# Redesigning a minibinder for a Rhodobacterales UTRA domain

The target is a UTRA domain-containing protein from Rhodobacterales.

Target sequence: SGRTPSRRVLRLETRPAEPAEAAALGVDRVHLYEGLSLADGVVLAQFRSAFPADRFPDLPAALTRLGSVTAALAEMGVADYTRAATRITAKIARGPRAGLMHLPEGAPLLRTEAVNVDAAGVPVEYGLTWFAGDRVALTVAPEAGAQPGKPS

Starting binder: EIDINVFGAEIEVERNDDGDIEIEIEILDPNAQVEIQLNPLKLRIIVKKKGELVWFDFLLDNLHVVPPRKRKADDDDGSVNPPVEKYSRDDDDD

Modelled complex:
Amino acid sequence: SGRTPSRRVLRLETRPAEPAEAAALGVDRVHLYEGLSLADGVVLAQFRSAFPADRFPDLPAALTRLGSVTAALAEMGVADYTRAATRITAKIARGPRAGLMHLPEGAPLLRTEAVNVDAAGVPVEYGLTWFAGDRVALTVAPEAGAQPGKPS
Amino acid sequence: EIDINVFGAEIEVERNDDGDIEIEIEILDPNAQVEIQLNPLKLRIIVKKKGELVWFDFLLDNLHVVPPRKRKADDDDGSVNPPVEKYSRDDDDD
């Protein structure tokens, strides 16, 4: 087919939370999951997600085995989560990120900063994603309203 | 700092301390959707609800806001009018 999604994991580690992660998640330790999202071998985005380490002690193993954040969180008991907030910044690609994403210096990037929460409103993921602006248009919808679970 | 509120979507657009354009979106209406397009010249924010569109354009070099008074595309004809872009420009006068 013409479109084959894939991921390339760059880093999966457990470490003390950085200030933004701690503020967003209310924890002092996180699992960091960082990688590239590709379609047909073309990098569309770099993602960096932090998860509460103490709440999800087995998450790194689940991410490695399943290759899916949604599936891994569901295995940890979080089947329904929603995006509580999204902040988007228009940036330009430079330095290591331009190289990593195979973009020329100065290429447009859309960076998203989002917090996902469980059904009780407790944060479960703090995510940063840098999208290649020339390759992607972003759509933001309430919750998973873009998931067609019903009319199909 | 520019605040946009249309179709139940609240959007803040501002330049942060690093000089980057920052966009914050909160969608209160479950039927609303926001699309963001970015190229080297401009940022376009499109707010959609049930086939209606409102467009906002921002110049990237200097957070210049096209006046946010977009027409509501409530033409009962079932068509959606794209937002008017500002052309301080060259020759077209329509």
């Amino acid at each position: 087919s013409g479109r084959t999604p894939s991921r390339r994991v760059l880093r999966l580690e457990t470490r003390p939370a950085e200030p933004a992660e701690a503020a967003a998640l209310g924890v002092d330790r996180v699992h960091l999951y960082e990688g590239l999202s590709l379609a047909d071998g073309v990098v569309l985005a770099q993602f960096r997600s932090a998860f509460p380490a103490d709440r999800f002690p087995d998450l790194p193993a689940a991410l490695t085995r399943l290759g899916s954040v949604t599936a891994a969180l569901a295995e940890m008991g979080v089947a329904d989560y929603t995006r509580a907030a999204t902040r988007i910044t228009a940036k330009i690609a430079r330095g290591p990120r331009a190289g990593l994403m195979h973009l020329p210096e100065g290429a447009p990037l859309l960076r998203t900063e989002a917090v996902n929460v469980d059904a009780a409103g407790v944060p479960v993921e703090y995510g940063l994603t840098w999208f290649a602006g020339d390759r992607v248009a972003l759509t933001v919808a309430p919750e998973a309203g873009a998931q067609p679970g019903k009319p199909s | 700092e520019i605040d946009i509120n249309v179709f139940g979507a609240e959007i803040e657009v501002e330049r942060n301390d690093d000089g980057d354009i920052e966009i914050e979106i909160e969608i209160l209406d479950p039927n609303a959707q926001v699309e963001i397009q970015l190229n080297p010249l401009k940022l376009r924010i499109i707010v959609k609800k049930k086939g209606e569109l409102v467009w906002f354009d921002f110049l990237l070099d200097n957070l210049h806001v096209v006046p946010p008074r977009k027409r509501k595309a409530d033409d009962d004809d079932g068509s959606v009018n794209p937002p008017v872009e500002k052309y301080s420009r060259d020759d077209d006068d329509d």

Every structure and binding outcome here is computed, not measured.

## Step 1: Position 34

With Val34 to Trp on the binder, predicted binding goes down. Valine makes a backbone hydrogen bond with the target's Val140, while the variant cannot be placed confidently. Tryptophan may be too bulky for this strand pairing. The starting design remains the reference, the best so far.

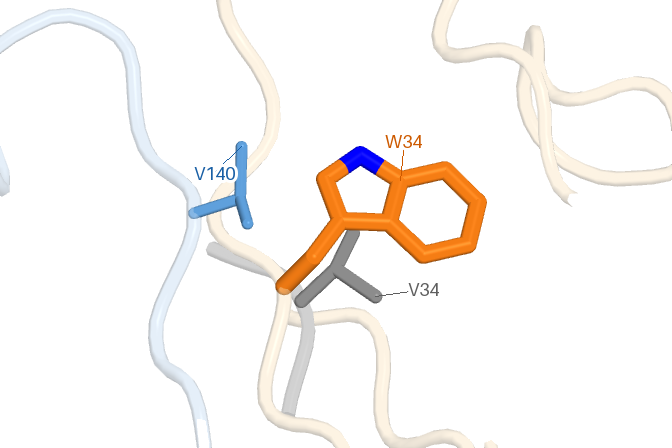
Val34 to Trp beside Val140, with the old side chain gray, the new one orange and target residues blue. In every panel, a dashed line is a polar contact in that particular model; only those that persist from model to model count as bonds in the text.

## Step 2: Position 38

When Leu38 to Val is introduced, the modelled complex is tighter. Both side chains rest on the target's Pro108 and Leu110, but valine trades Ala90 and Leu109 for Gly133. The binder shifts, and its Glu85 gains a salt bridge with target Arg3. A shorter hydrophobic side chain may seat it better. Val38 joins the reference.

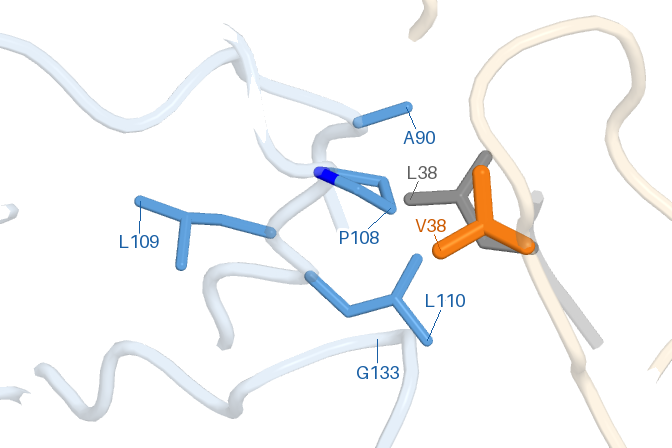
Leu38 to Val near target Pro108, Leu110 and Gly133.

## Step 3: Position 93

Should the binder carry Asp93 to Asn, its affinity is expected to hold steady. The pose shifts, and a hydrogen bond to the target's Ser68 gives way to a graze of Pro5, so that bond seems dispensable. The reference stays.

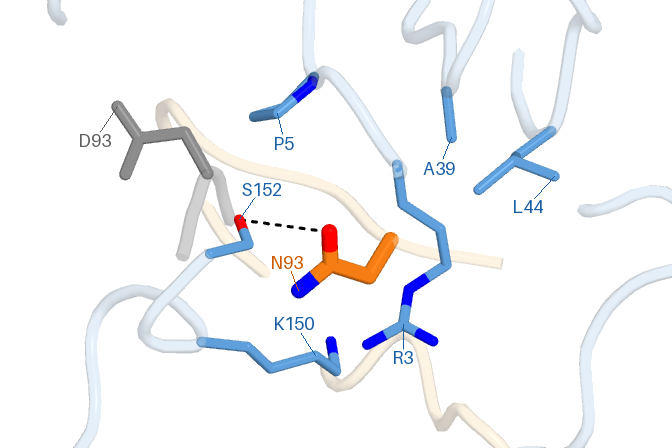
Asp93 to Asn near target Pro5, with the old binder overlaid on the new pose.

## Step 4: Positions 33 and 94

The Gln33 to Ile, Asp94 to Met mutant is predicted to bind more avidly than the reference. Ile33 only brushes the target's Ala141, where glutamine packed. Met94 settles against target Ser37, whereas aspartate hardly reached the surface. That contact may help, but either replacement could be responsible. Both are kept.

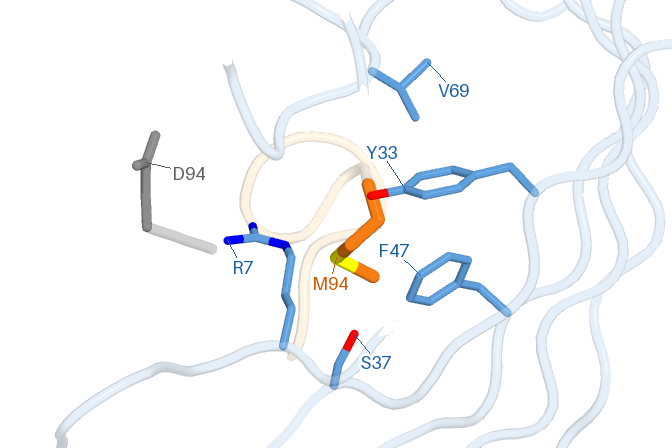
Asp94 to Met near target Ser37, with the old binder overlaid on the new pose.

## Step 5: Positions 49, 87 and 94

For the Lys49 to Arg, Tyr87 to Ile, Met94 to Asn variant, computed affinity declines. Tyr87 hydrogen-bonds to the target's Ser37 and packs against Leu44, Phe131 and Val136; in the shifted pose, isoleucine makes only glancing contacts. Asn94 lets go of Ser37, and position 49 stays off the interface. A looser binder tail may explain the drop. None is kept.

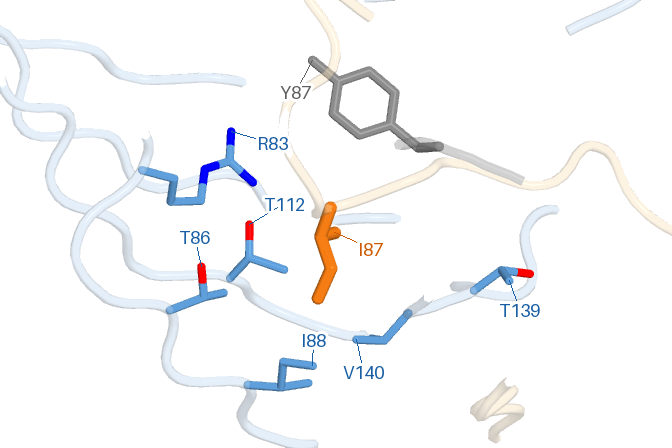
Tyr87 to Ile near target Arg83, Thr112 and Val140, with the old binder overlaid on the new pose.

## Step 6: Positions 36 and 86

Ile36 to Glu and Lys86 to Arg send predicted binding sharply down, leaving no reliable pose. Lys86 hardly meets the target, but Ile36 lies on its Ile88 and Leu110 and makes a backbone hydrogen bond with Leu138. A charge in that greasy patch is the likelier culprit. Both are discarded.

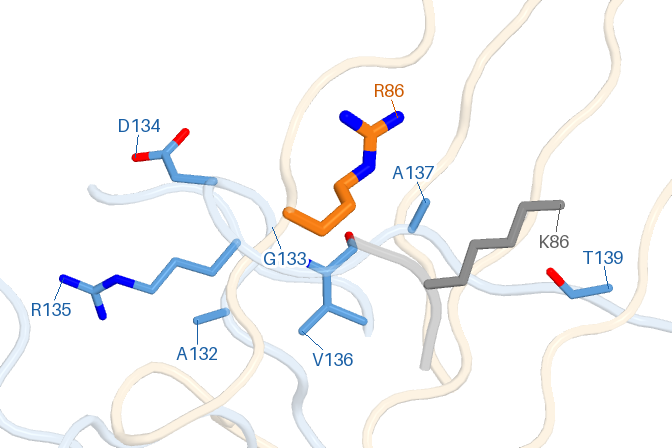
Lys86 to Arg near target Ala137 and Thr139, with the variant overlaid on the earlier pose.

## Step 7: Positions 24, 38 and 94

When Glu24 to Ser, Val38 to Ser and Met94 to Trp are introduced, the modelled complex is weaker. Ser24 loses the salt bridge to the target's Arg87, though binder Glu22 picks one up. Small, polar Ser38 only skims Pro108 and Leu110, which plausibly costs hydrophobic packing. Trp94 moves from Ser37 to Pro5 as the pose shifts. The reference stands.

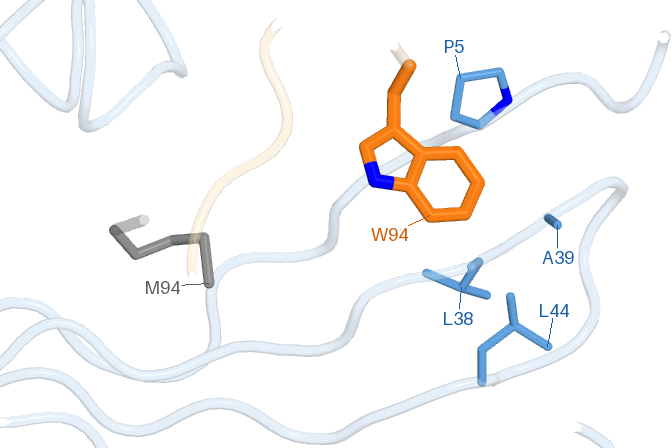
Met94 to Trp near target Pro5, with the old binder overlaid on the new pose.

## Step 8: Positions 27 and 94

Should the binder carry Ile27 to Val and Met94 to Lys, its predicted affinity stays level. Valine still covers the target's Val140, Ala141 and Pro142 and adds a backbone hydrogen bond with Glu143. Lys94 gives up Ser37, so that contact looks either minor or offset by gains elsewhere. Neither is adopted.

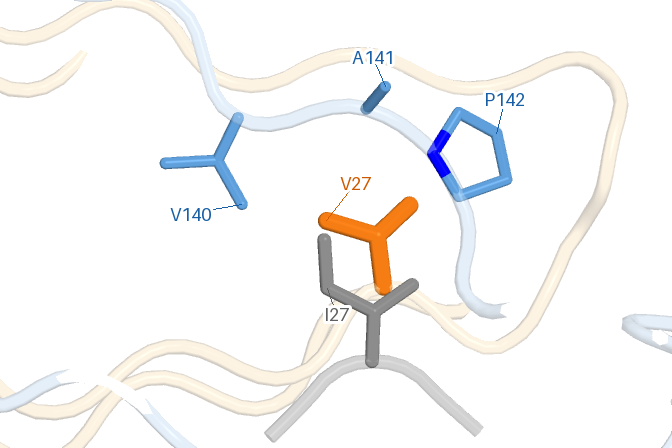
Ile27 to Val against target Val140, Ala141 and Pro142.

## Step 9: Positions 29, 33 and 85

The Asp29 to Phe, Ile33 to Ala, Glu85 to Pro mutant is expected to bind less avidly than the reference. Position 29 still just grazes the target's Pro142, and Ala33 packs on Ala141. Pro85 loses the salt bridge to Arg3 and the backbone hydrogen bond with Ala137. Proline has no amide hydrogen, so poorer strand pairing is a plausible cause. All are dropped.

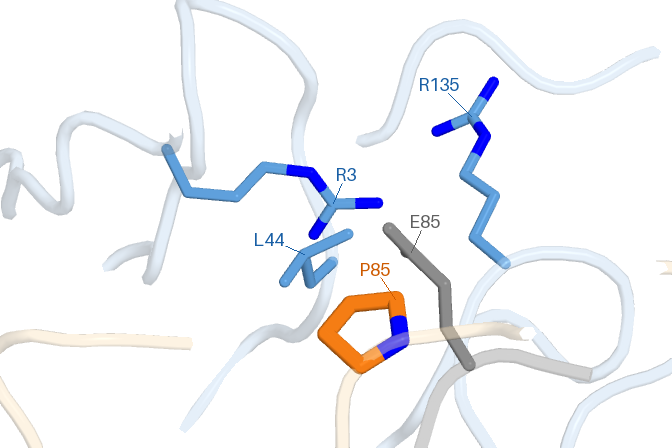
Glu85 to Pro near target Arg3, Leu44 and Arg135.

## Step 10: Positions 21, 87 and 94

For the Ile21 to His, Tyr87 to Phe, Met94 to Val variant, predicted affinity holds steady. His21 retains the backbone bond with the target's Ala90. Phe87 loses tyrosine's hydrogen bonds but, in a shifted pose, packs against Arg83, Phe131 and Leu138, perhaps compensating. Val94 has no lasting contact. The reference is unchanged.

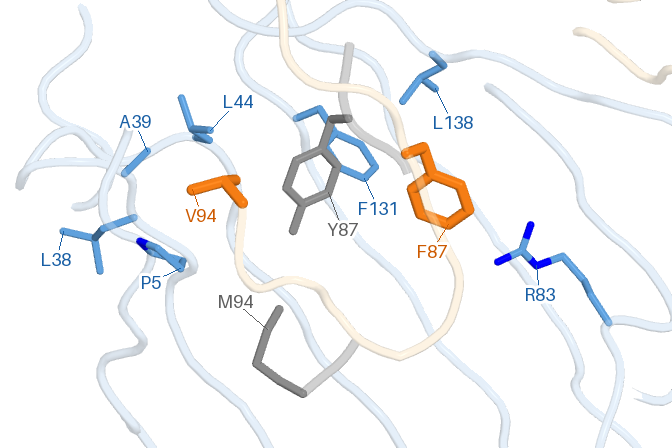
Tyr87 to Phe and Met94 to Val, with target Arg83, Phe131 and Leu138 among the residues drawn.

## Step 11: Positions 35 and 38

Glu35 to Gln and Val38 to Leu bring computed binding down. Position 35 touches the target's Ala137 either way, and leucine adds Leu109 to valine's contacts. The contacts don't explain the loss, but it agrees with the preference for valine in step 2. Neither is kept.

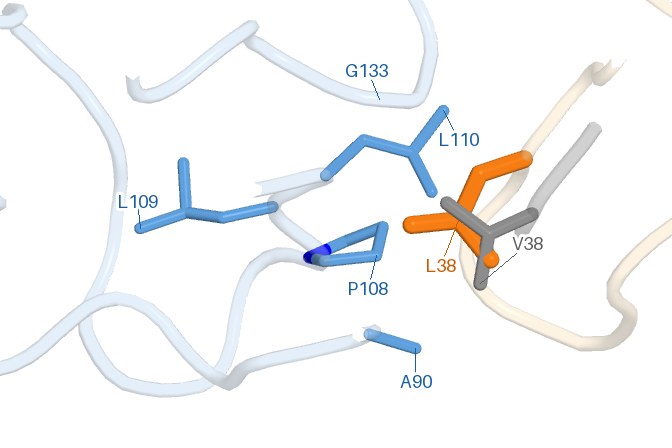
Val38 to Leu near target Pro108, Leu109 and Leu110.

## Step 12: Positions 22, 24 and 25

When Glu22 to Ala, Glu24 to Ala and Ile25 to Glu are introduced, the predicted complex is weaker. Position 22 makes little contact before or after, but Ala24 cannot form the salt bridge to the target's Arg87, and Glu25 sets a charge against nonpolar Val140. Either could hurt. The reference stays.

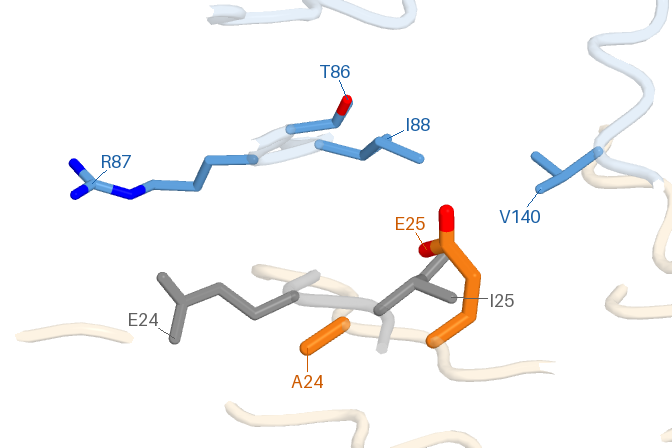
Ile25 to Glu and Glu24 to Ala near target Arg87 and Val140.

## Step 13: Positions 20, 36 and 93

Should the binder carry Asp20 to Glu, Ile36 to Val and Asp93 to Asn, its affinity is predicted to rise greatly. Glu20 keeps the salt bridge to the target's Lys91. Val36 holds on to Leu110 and Leu138 but leaves Ile88, and Asn93 has no stable contact. No new contact explains the gain. Asn93 alone was neutral earlier, which hints at a better fit at 20 or 36. All three enter the reference.

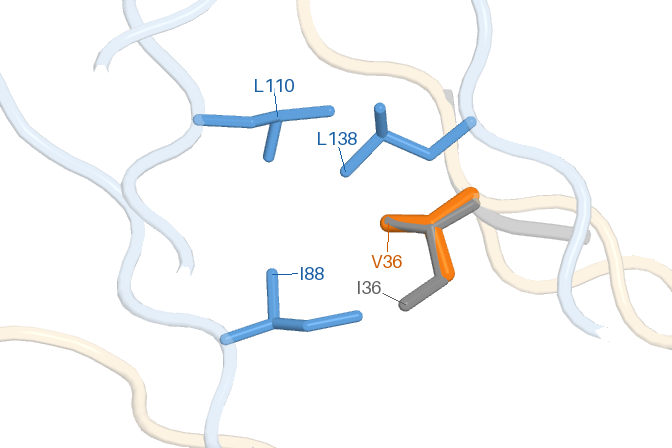
Ile36 to Val beside target Ile88, Leu110 and Leu138.

## Step 14: Positions 22, 84 and 85

The Glu22 to Asp, Val84 to Glu, Glu85 to Tyr mutant is predicted to bind less avidly than the reference. Asp22 hydrogen-bonds to the target's Thr89. As the pose shifts, Glu84 trades packing on Val136 and Ala137 for a hydrogen bond to Thr139, and Tyr85 leaves Arg3 for Phe131, Val136 and Leu138. With so many new contacts, the cause is unclear. None is retained.

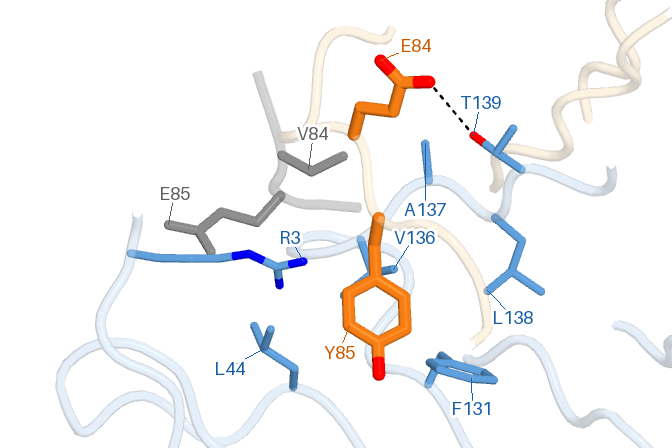
Glu85 to Tyr and Val84 to Glu near target Phe131, Val136 and Thr139, with the old binder overlaid on the new pose.

## Step 15: Position 85

For the Glu85 to Ile variant, modelled affinity is about the same. The salt bridge to the target's Arg3 gives way to packing on Leu44 and backbone bonds with Arg135 and Ala137. Charge therefore seems optional here. The reference keeps Glu85.

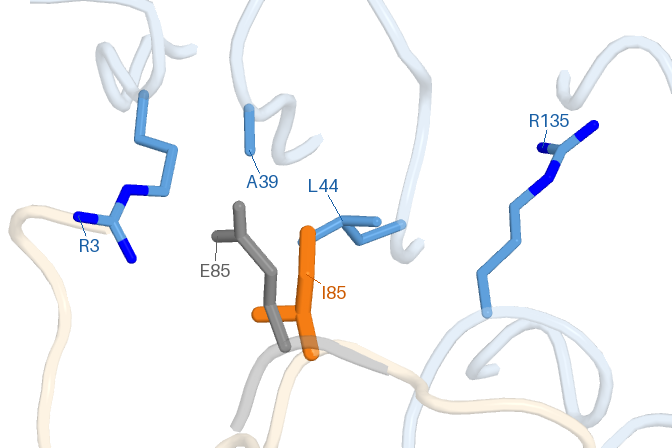
Glu85 to Ile near target Arg3, Leu44 and Arg135.

## Step 16: Positions 21, 87 and 90

With Ile21 to Trp, Tyr87 to Ile and Asp90 to Asn, predicted binding goes up. Trp21 preserves the backbone bond with the target's Ala90, and position 90 of the binder stays clear. The pose shifts: where tyrosine packed only on target Phe131, Ile87 also reaches Thr112, Leu138 and Val140 and hydrogen-bonds with Arg83 and Thr139. This snug fit may help, but Ile87 sat loosely in step 5, so it seems to depend on context. All three are kept.

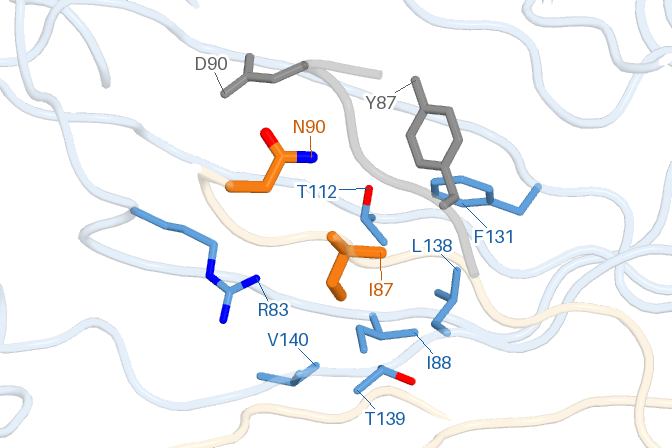
Tyr87 to Ile and Asp90 to Asn, with target Phe131, Leu138 and Val140 drawn and the old binder overlaid on the new pose.

## Step 17: Positions 20, 21 and 94

When Glu20 to Asp, Trp21 to Ile and Met94 to Asn are introduced, the modelled complex is far weaker. Positions 20 and 21 keep their contacts, and Asn94, replacing a disengaged methionine, just brushes the target's Arg7. However, binder Glu22 loses target Arg87 and Thr89, and Val36 loses Ile88, suggesting poorer seating that no single replacement can be blamed for. All are rejected.

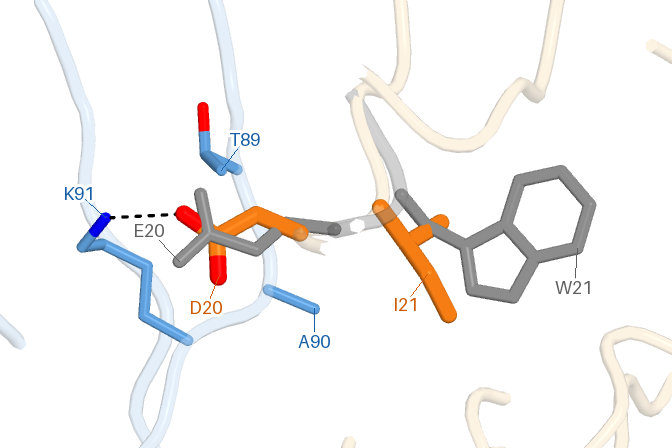
Glu20 to Asp and Trp21 to Ile beside target Thr89, Ala90 and Lys91.

## The best design

The design from step 16 is best overall, with a confidently modelled interface and far stronger predicted binding than the start.

Final binder: EIDINVFGAEIEVERNDDGEWEIEIEILDPNAIVEVQVNPLKLRIIVKKKGELVWFDFLLDNLHVVPPRKRKADDDDGSVNPPVEKISRNDDNM

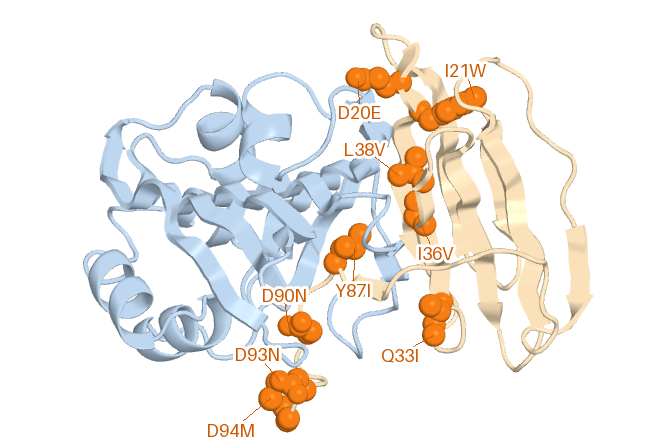
The final complex, with the target pale blue, the binder pale orange and side chains that differ from the start as orange spheres.

## What this target wants

The predictions favor strand pairing: binder positions 21 and 23 bond with the backbone of target Ala90 and Ile88, and positions 34 and 36 with Val140 and Leu138. Compact hydrophobic side chains suit this core, with valine at 34, 36 and 38 and isoleucine at 23, 25 and 27. Alongside it, glutamates at 20 and 24 meet the target's Lys91 and Arg87.

The binder's tail adds another anchor along target Ala137 to Thr139. Position 85 accepts glutamate or isoleucine, while 87 appears to suit a hydrophobic side chain that can reach target Phe131.

The predictions argue against tryptophan at 34 and leucine at 38. Less certainly, since these came with other replacements, they disfavor a charge at 25 or 36, serine at 38, proline at 85, loss of the acid at 24, and undoing Glu20, Trp21 and Met94 together.